Biochemist: The target is a ricin B lectin domain-containing protein from Saccharopolyspora, possibly just one domain of it: MKRARWMLGALGAMAALAMAPALPASAQTDWGYSTEITNVANGAHWTVQPSSQVVSSSTLPMELLGQNAQWRVQRQFDGTVTIQNEATGKCAETTLQANEPVFIAPCQPWDENQRWNLSPRWDGVVITPAKAPHLAVVSGADQFRDTTLTLGARPFDQNGNVFDTANAVFRLNY

The starting design is a 77-residue minibinder: QSPEERIARIAARWFREQLREFIRRRAEAGLGGGGGSAAARAALARFMAQLIEFVLRTTPDRRRAERILRLILEELQ

A model of the two together, with the target as the first chain:
């Protein structure tokens, strides 16, 4: 009987790590949800190619891309999100540098480079690194091949307001 | 139906939709005259290359990849 309680405690701890369930605790943030992430300008989906370390933009249909183009978005207590690829279990990660790819890497809860802002627009969201909100994810427009998602400097208009273009606007479809 | 047949049907549907949309956009831009057939053939080849690359990238078993590609071609007839 004392051995059974010890074993349950150990199994519970290991199951909690392996099952990393969406703890209902604190529920004051958005629960993680699985979604496509689709560019409003070109209809291309965020996807991860087999064995790739970067996030790609693909016009192939979700039915073919499958879990490689499904992303678990989970809001954190500070209002940022993590973006986890369902096929690989890895998280989108930034180098904080313009013109660099969006990478995938093992999810690390303490890694601020895996944290993103979803900045709303009327037609979707602009996705910016938490530590570099002057950058945004941009989708290259190529109807004939997959391209690499990269970070771009956000443009400003004559009044100094941020003027994001449609290649930086994404729709989440869950 | 087999998983390969399902994949092929989806791929063939996507291919036809892409080609149709390409032709529609050219016609709207005033480029759909007689010269449009060469552009359509080039687009066809590039959309097919995209499907071939996808199948080869996602299907490491060569026999299965070849079967899926054959099924795609059959669906497009």
């Amino acid at each position: 009987m004392k051995r059974a309680r010890w074993m349950l405690g150990a199994l519970g701890a290991m199951a909690a790590l392996a099952m990393a369930p969406a703890l209902p605790a604190s529920a004051q943030t958005d629960w993680g949800y699985s979604t496509e992430i689709t560019n409003v300008a070109n209809g291309a989906h965020w996807t991860v190619q087999p064995s790739s370390q970067v996030v790609s933009s693909s016009t192939l249909p979700m039915e073919l891309l499958g879990q490689n183009a499904q992303w678990r978005v989970q809001r954190q207590f500070d209002g940022t999100v993590t973006i986890q690829n369902e096929a690989t279990g890895k998280c989108a990660e930034t180098t904080l540098q313009a013109n660099e790819p969006v990478f995938i890497a093992p999810c690390q809860p303490w890694d601020e480079n895996q944290r993103w802002n979803l900045s709303p627009r009327w037609d979707g969201v602009v996705i910016t690194p938490a530590k570099a909100p002057h950058l945004a994810v941009v989708s290259g427009a190529d109807q004939f091949r997959d391209t690499t998602l990269t970070l771009g400097a956000r443009p400003f208009d004559q009044n100094g307001n941020v003027f994001d273009t449609a290649n930086a606007v994404f729709r989440l479809n869950y | 139906q087999s998983p390969e047949e399902r994949i092929a049907r989806i791929a063939a549907r996507w291919f036809r939709e892409q080609l149709r949309e390409f032709i529609r956009r050219r016609a709207e831009a005033g480029l759909g005259g007689g010269g449009g057939s060469a552009a359509a053939r080039a687009a066809l080849a590039r959309f097919m290359a995209q499907l071939i690359e996808f199948v080869l990238r996602t299907t490491p078993d060569r026999r299965r990849a070849e079967r899926i590609l054959r099924l795609i071609l059959e669906e497009l007839q």

Where do they meet?

Structural biologist: All the structures and binding effects here are inferred by computation, not observed. The binder's first helix puts Ile10 and Trp14 against a target stretch running from Thr59 to Leu64. From the second helix, Phe54 covers target Leu60 and Leu64, while Arg57 reaches target Gln49, Pro50 and Asp146. Binder Phe22, Ala43, Arg46 and Phe47 gather around Phe144, on a target loop.

Biochemist: What does R46N do?

Structural biologist: It ranks about level with the starting design, which remains the current lead. Arginine and asparagine both lie against target Phe144 from the second helix, so this contact seems to need neither length nor positive charge.

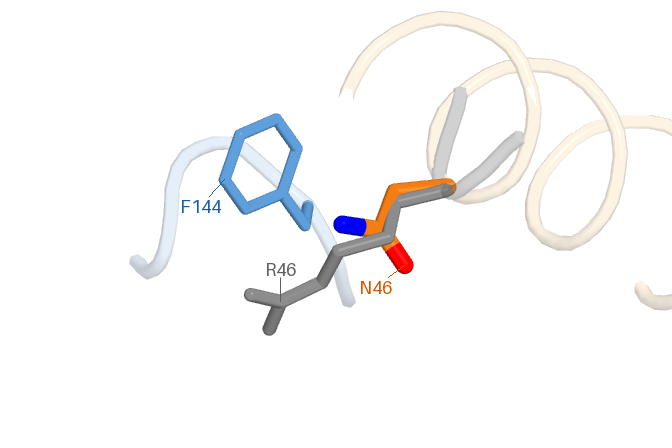
R46N beside target Phe144, with the old side chain gray, the new one orange and the target blue. Here and below, any dashes link polar atoms that lie close in one sampled model; only those that persist from model to model count as bonds in the text.

Biochemist: And Q50L, a turn further along?

Structural biologist: The ranking hardly moves, so the swap is not kept. Leucine retains glutamine's contact with target Leu60 and adds Arg145, but extra nonpolar packing alone apparently brings little.

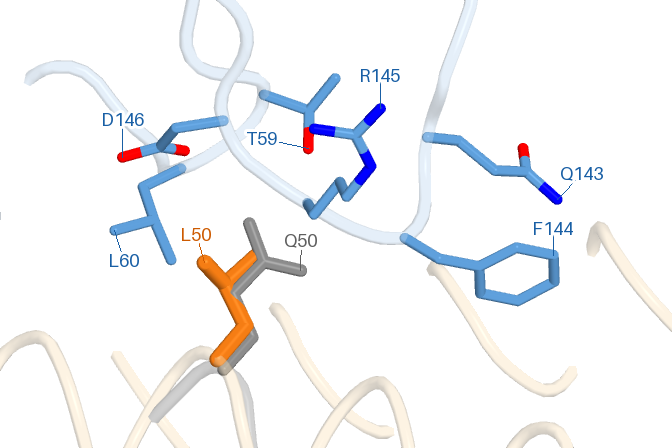
Q50L with target Leu60, Arg145 and their neighbours.

Biochemist: How about I10H, in the first helix?

Structural biologist: That variant ranks far lower. Binder Ile10 rests against target Glu63 and Leu64, whereas with histidine the binder has no reliable placement. A polar ring is probably a poor substitute for a branched hydrocarbon there.

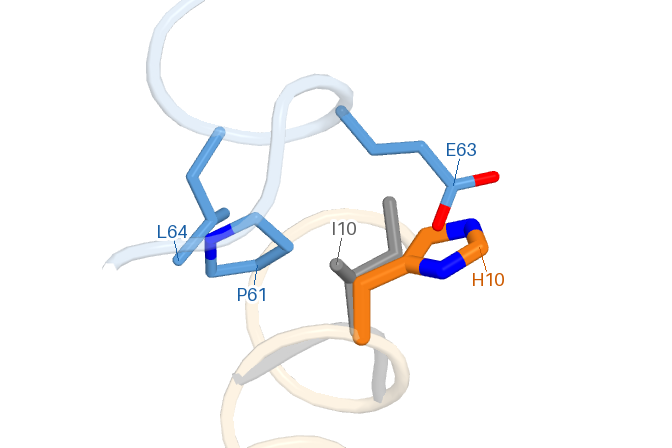
I10H laid onto the earlier design's pose, near target Pro61, Glu63 and Leu64.

Biochemist: What about I10Y?

Structural biologist: It also underperforms badly in silico. No dependable pose emerges, so I cannot describe new contacts. Tyrosine offers ample nonpolar surface, which suggests that shape matters beside target Leu64 and that neither ring fits as isoleucine does.

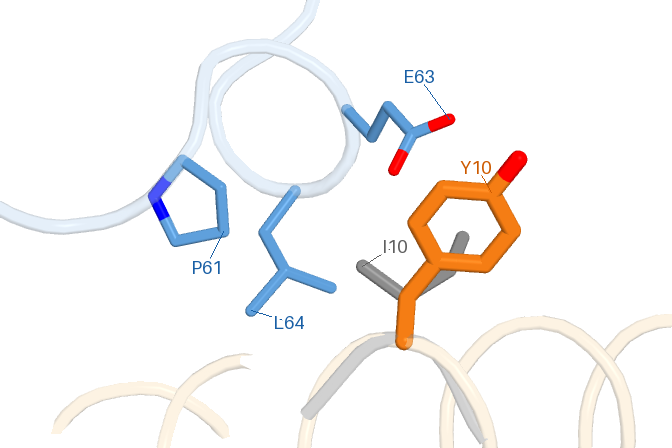
I10Y overlaid on the earlier pose, with target Pro61, Glu63 and Leu64.

Biochemist: How does F47I fare?

Structural biologist: The modelled interaction is essentially unchanged, and Phe47 stays. Isoleucine still meets target Phe144, so an aromatic ring seems optional at this second-helix position. Binder Gln50 also gains contact with target Arg145 and a hydrogen bond to Asp146, without evident benefit.

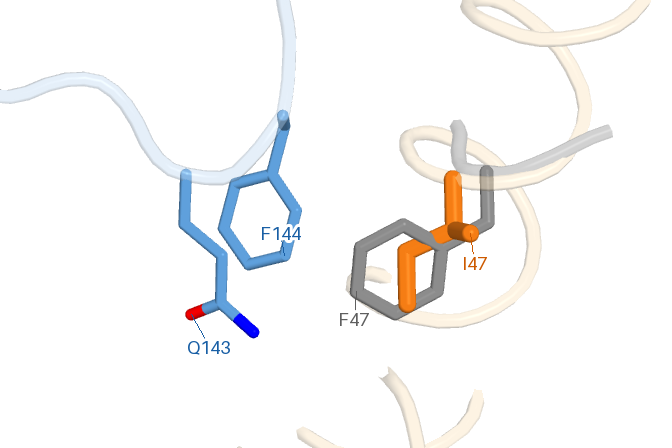
F47I next to target Gln143 and Phe144.

Biochemist: And R57F?

Structural biologist: It ranks lower. Binder Arg57 lies along target Gln49 and Pro50, hydrogen bonds to Gln49 and forms a salt bridge with Asp146. Phenylalanine can supply neither polar interaction, a possible cause, though the variant's pose is uncertain.

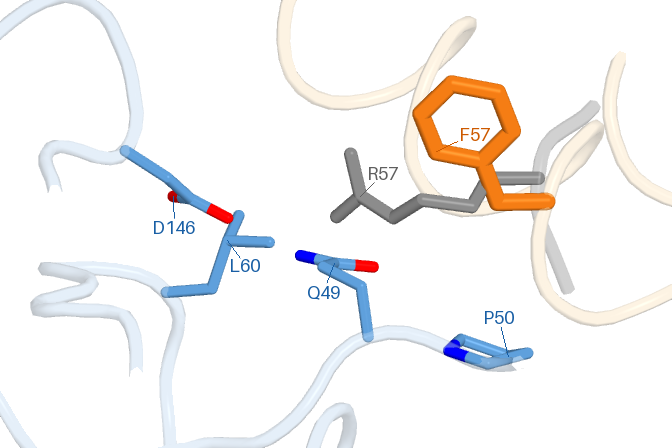
R57F among target Gln49, Pro50, Leu60 and Asp146.

Biochemist: What happens with W14Y?

Structural biologist: The modelled interaction gets much weaker. Binder Trp14 covers target Leu60 and Pro61 while its ring NH donates a hydrogen bond to the Thr59 backbone. The tyrosine variant cannot be placed with confidence, perhaps because its smaller ring and differently positioned donor match that surface less well.

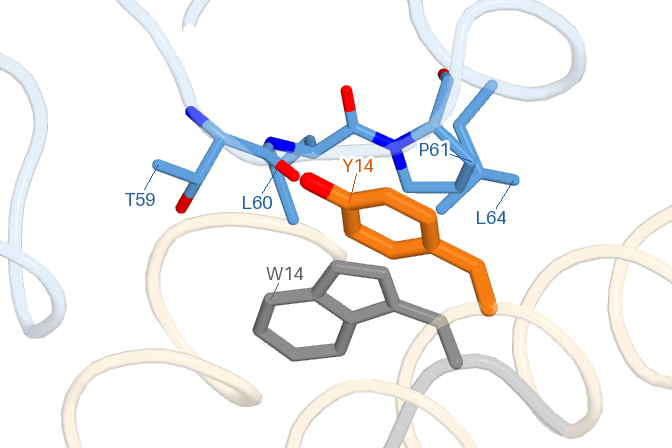
W14Y superimposed on the earlier pose, with target Thr59, Leu60, Pro61 and Leu64.

Biochemist: And W14M?

Structural biologist: This ranks far lower too, again without a trustworthy pose. Methionine is hydrophobic but lacks both the broad ring and a donor for target Thr59, so greasiness alone appears insufficient.

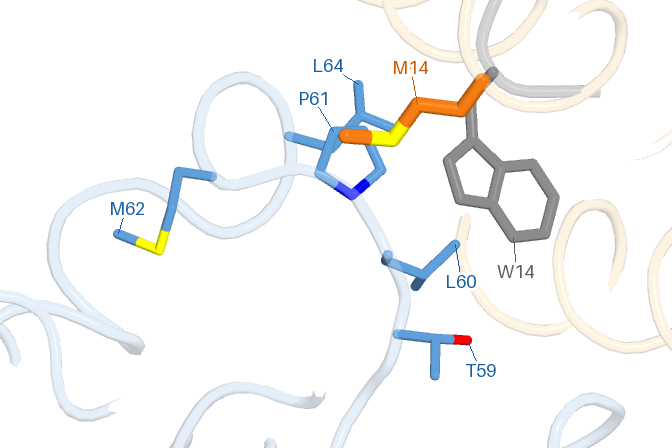
W14M laid onto the earlier pose, near target Thr59, Leu60, Pro61 and Met62.

Biochemist: What does Q18K do?

Structural biologist: It outperforms the starting design in silico and becomes the current lead. Binder Gln18, in the first helix, has no persistent target contact, and lysine only grazes target Thr59 and Gln143. Such faint contacts do not explain the gain.

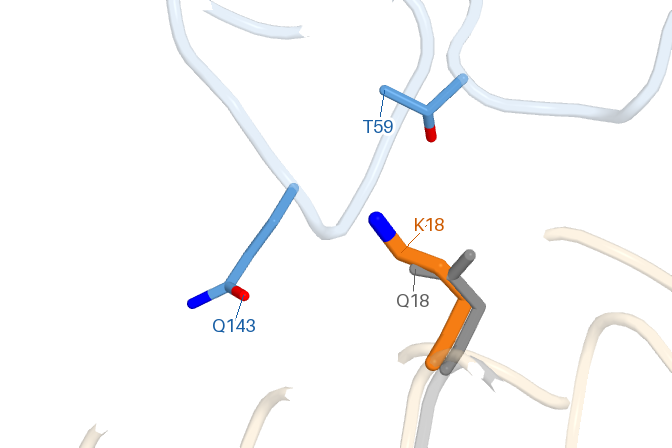
Q18K near target Thr59 and Gln143.

Biochemist: On that background, how does R57Y do?

Structural biologist: It ranks lower. In the current lead, Arg57 simply leans on target Gln49. Tyrosine merely brushes Gln49 and Pro50, and binder Ala43 loses contact with target Phe144. Taken with R57F, this suggests that a flexible, charged side chain suits the spot better than an aromatic one.

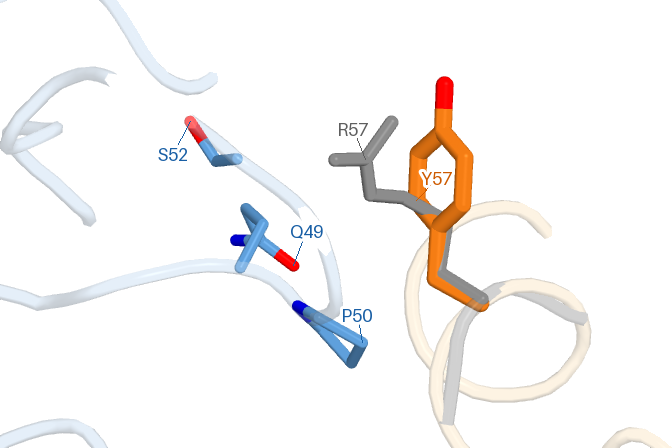
R57Y with target Gln49, Pro50 and Ser52.

Biochemist: What about W14Y with Lys18 present?

Structural biologist: It underperforms the current lead in silico. Tyrosine keeps tryptophan's packing against target Thr59, Leu60 and Pro61, and it hydrogen bonds to Thr59, where tryptophan bonds specifically to the backbone. With such similar partners, the difference may lie in ring area and bond geometry.

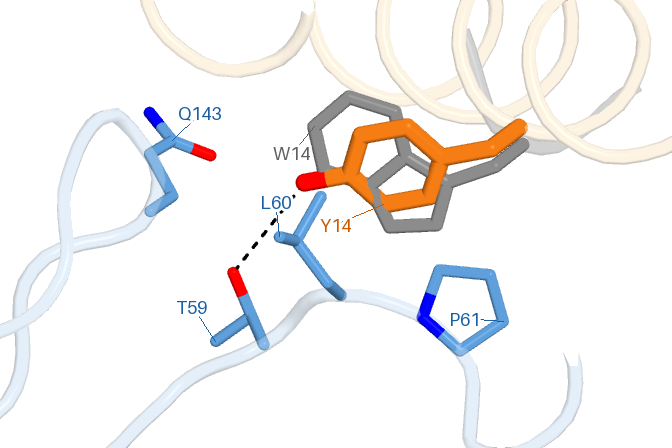
W14Y beside target Thr59, Leu60, Pro61 and Gln143.

Biochemist: And A11L?

Structural biologist: The ranking falls sharply. Binder Ala11, in the first helix, just reaches target Leu64, and the leucine variant has no convincing pose. Light contact need not mean spare room, and the larger side chain probably crowds the interface.

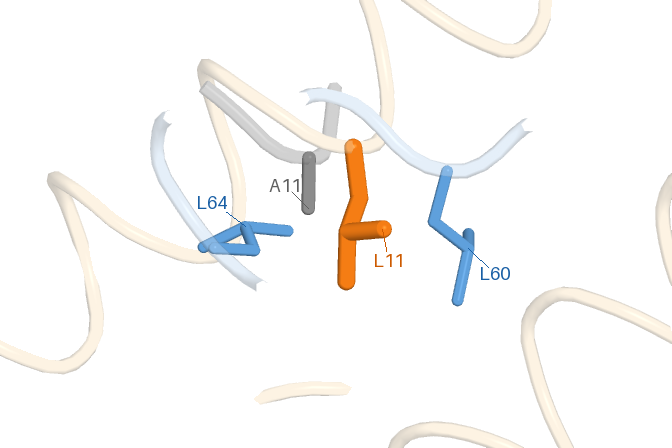
A11L near target Leu60 and Leu64.

Biochemist: What comes of Q50H?

Structural biologist: The modelled interaction gets stronger, and His50 joins Lys18 in the current lead. Histidine preserves glutamine's contact with target Leu60 and its hydrogen bond to Asp146. It adds packing against target Phe144 and Arg145 and a hydrogen bond to the Phe144 backbone, while binder Phe47 picks up target Gln143. Since leucine makes no difference here on the starting background, the advantage plausibly comes from a ring that both packs and hydrogen bonds.

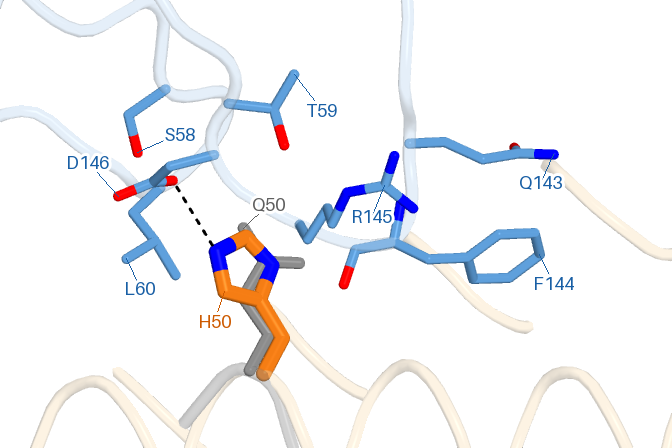
Q50H among target Leu60, Phe144, Arg145 and Asp146.

Biochemist: How about F15A?

Structural biologist: It ranks higher and is carried into the current lead. Neither phenylalanine nor alanine at this first-helix position makes lasting contact with the target, so the contacts leave the improvement unexplained.

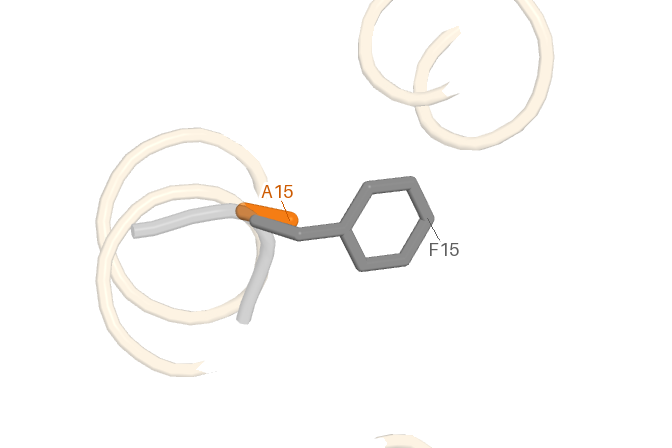
F15A, with no target residue close enough to be drawn.

Biochemist: What does F54D do?

Structural biologist: That variant underperforms by a wide margin in silico. Binder Phe54 spans target Leu60 and Leu64, while aspartate reaches only Leu60. Losing hydrophobic cover and placing a charge against leucine are both likely costs.

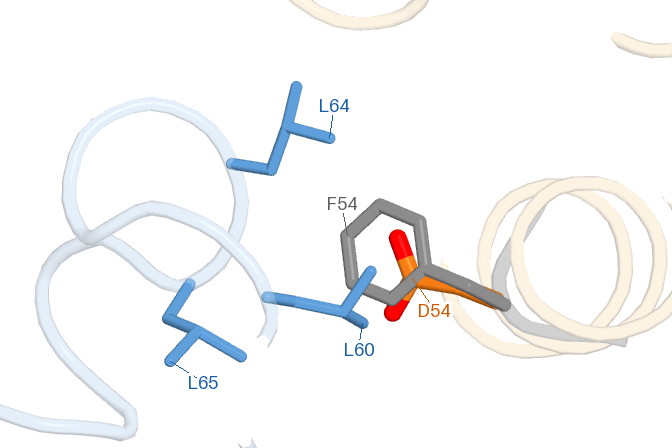
F54D facing target Leu60, Leu64 and Leu65.

Biochemist: And K18Q, restoring the original residue?

Structural biologist: It ranks about the same, so Lys18 stays. Lysine skims target Thr59 and Gln143, whereas glutamine now hydrogen bonds with Gln143, including through backbone. Lysine's earlier advantage may therefore depend on the rest of the binder, which now carries Ala15 and His50.

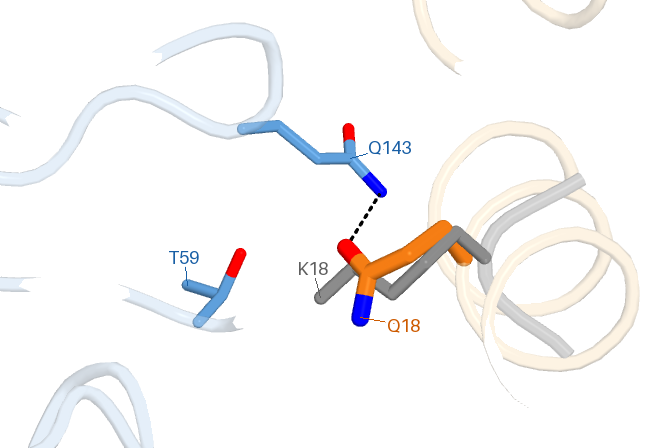
K18Q beside target Thr59 and Gln143.

Biochemist: How does I10L fare?

Structural biologist: The modelled interaction holds steady, and Ile10 is retained. Leucine keeps target Glu63 and Leu64 but misses Pro61, which isoleucine touches in the current lead. Binder His50 gains packing against target Asp146, while binder Phe47 loses target Gln143. Unlike the rings, a similarly sized aliphatic side chain seems acceptable.

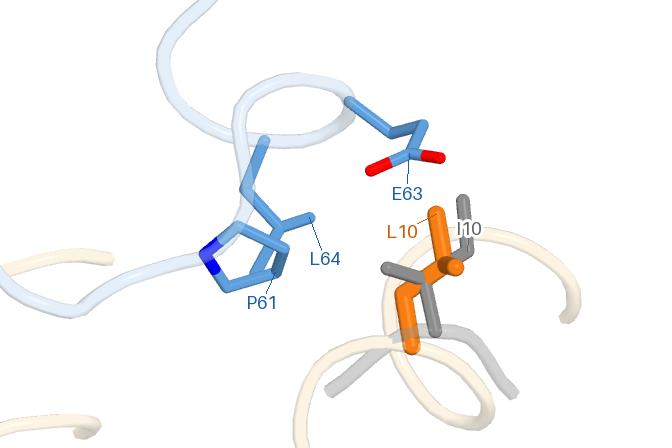
I10L with target Pro61, Glu63 and Leu64.

Biochemist: What about F54R?

Structural biologist: It ranks far lower. Arginine keeps target Leu60, trades packing against Leu64 for Leu65, and hydrogen bonds to Asn68 and the backbones of Leu64 and Leu65. Those bonds apparently cannot replace phenylalanine's nonpolar cover. Together with F54D, this implies that the patch disfavors either charge.

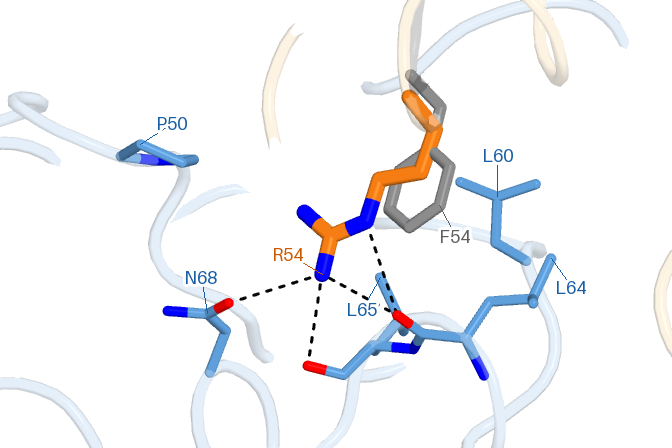
F54R among target Leu60, Leu64, Leu65 and Asn68.

Biochemist: Which design comes out best overall?

Structural biologist: The one carrying F15A/Q18K/Q50H. It ranks far higher than the starting design, and its interface is predicted with confidence. Its sequence is: QSPEERIARIAARWAREKLREFIRRRAEAGLGGGGGSAAARAALARFMAHLIEFVLRTTPDRRRAERILRLILEELQ

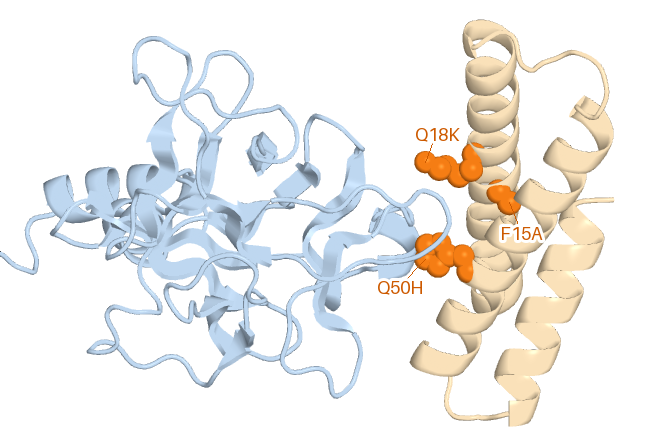
The whole final complex, with the target pale blue, the binder pale orange and the side chains of F15A/Q18K/Q50H as orange spheres.

Biochemist: So what does this target want from a binder?

Structural biologist: The predictions favor well-fitted hydrophobic cover over target Leu60, Pro61 and Leu64. On the binder, that means isoleucine or leucine at 10, a small residue at 11, phenylalanine at 54, and tryptophan at 14, which also bonds to the target's Thr59 backbone. At the target loop around Phe144, they favor binder His50 for combining packing with hydrogen bonds, while nearby positions 46 and 47 tolerate asparagine and isoleucine respectively. Arginine is preferred at binder position 57. Alanine at 15 helps for reasons the contacts do not reveal, and with it and His50 present, lysine or glutamine serves at 18.

The predictions argue against histidine or tyrosine at binder position 10, leucine's bulk at 11, tyrosine or methionine at 14, aromatic rings at 57, and charge at 54, even when it brings new hydrogen bonds.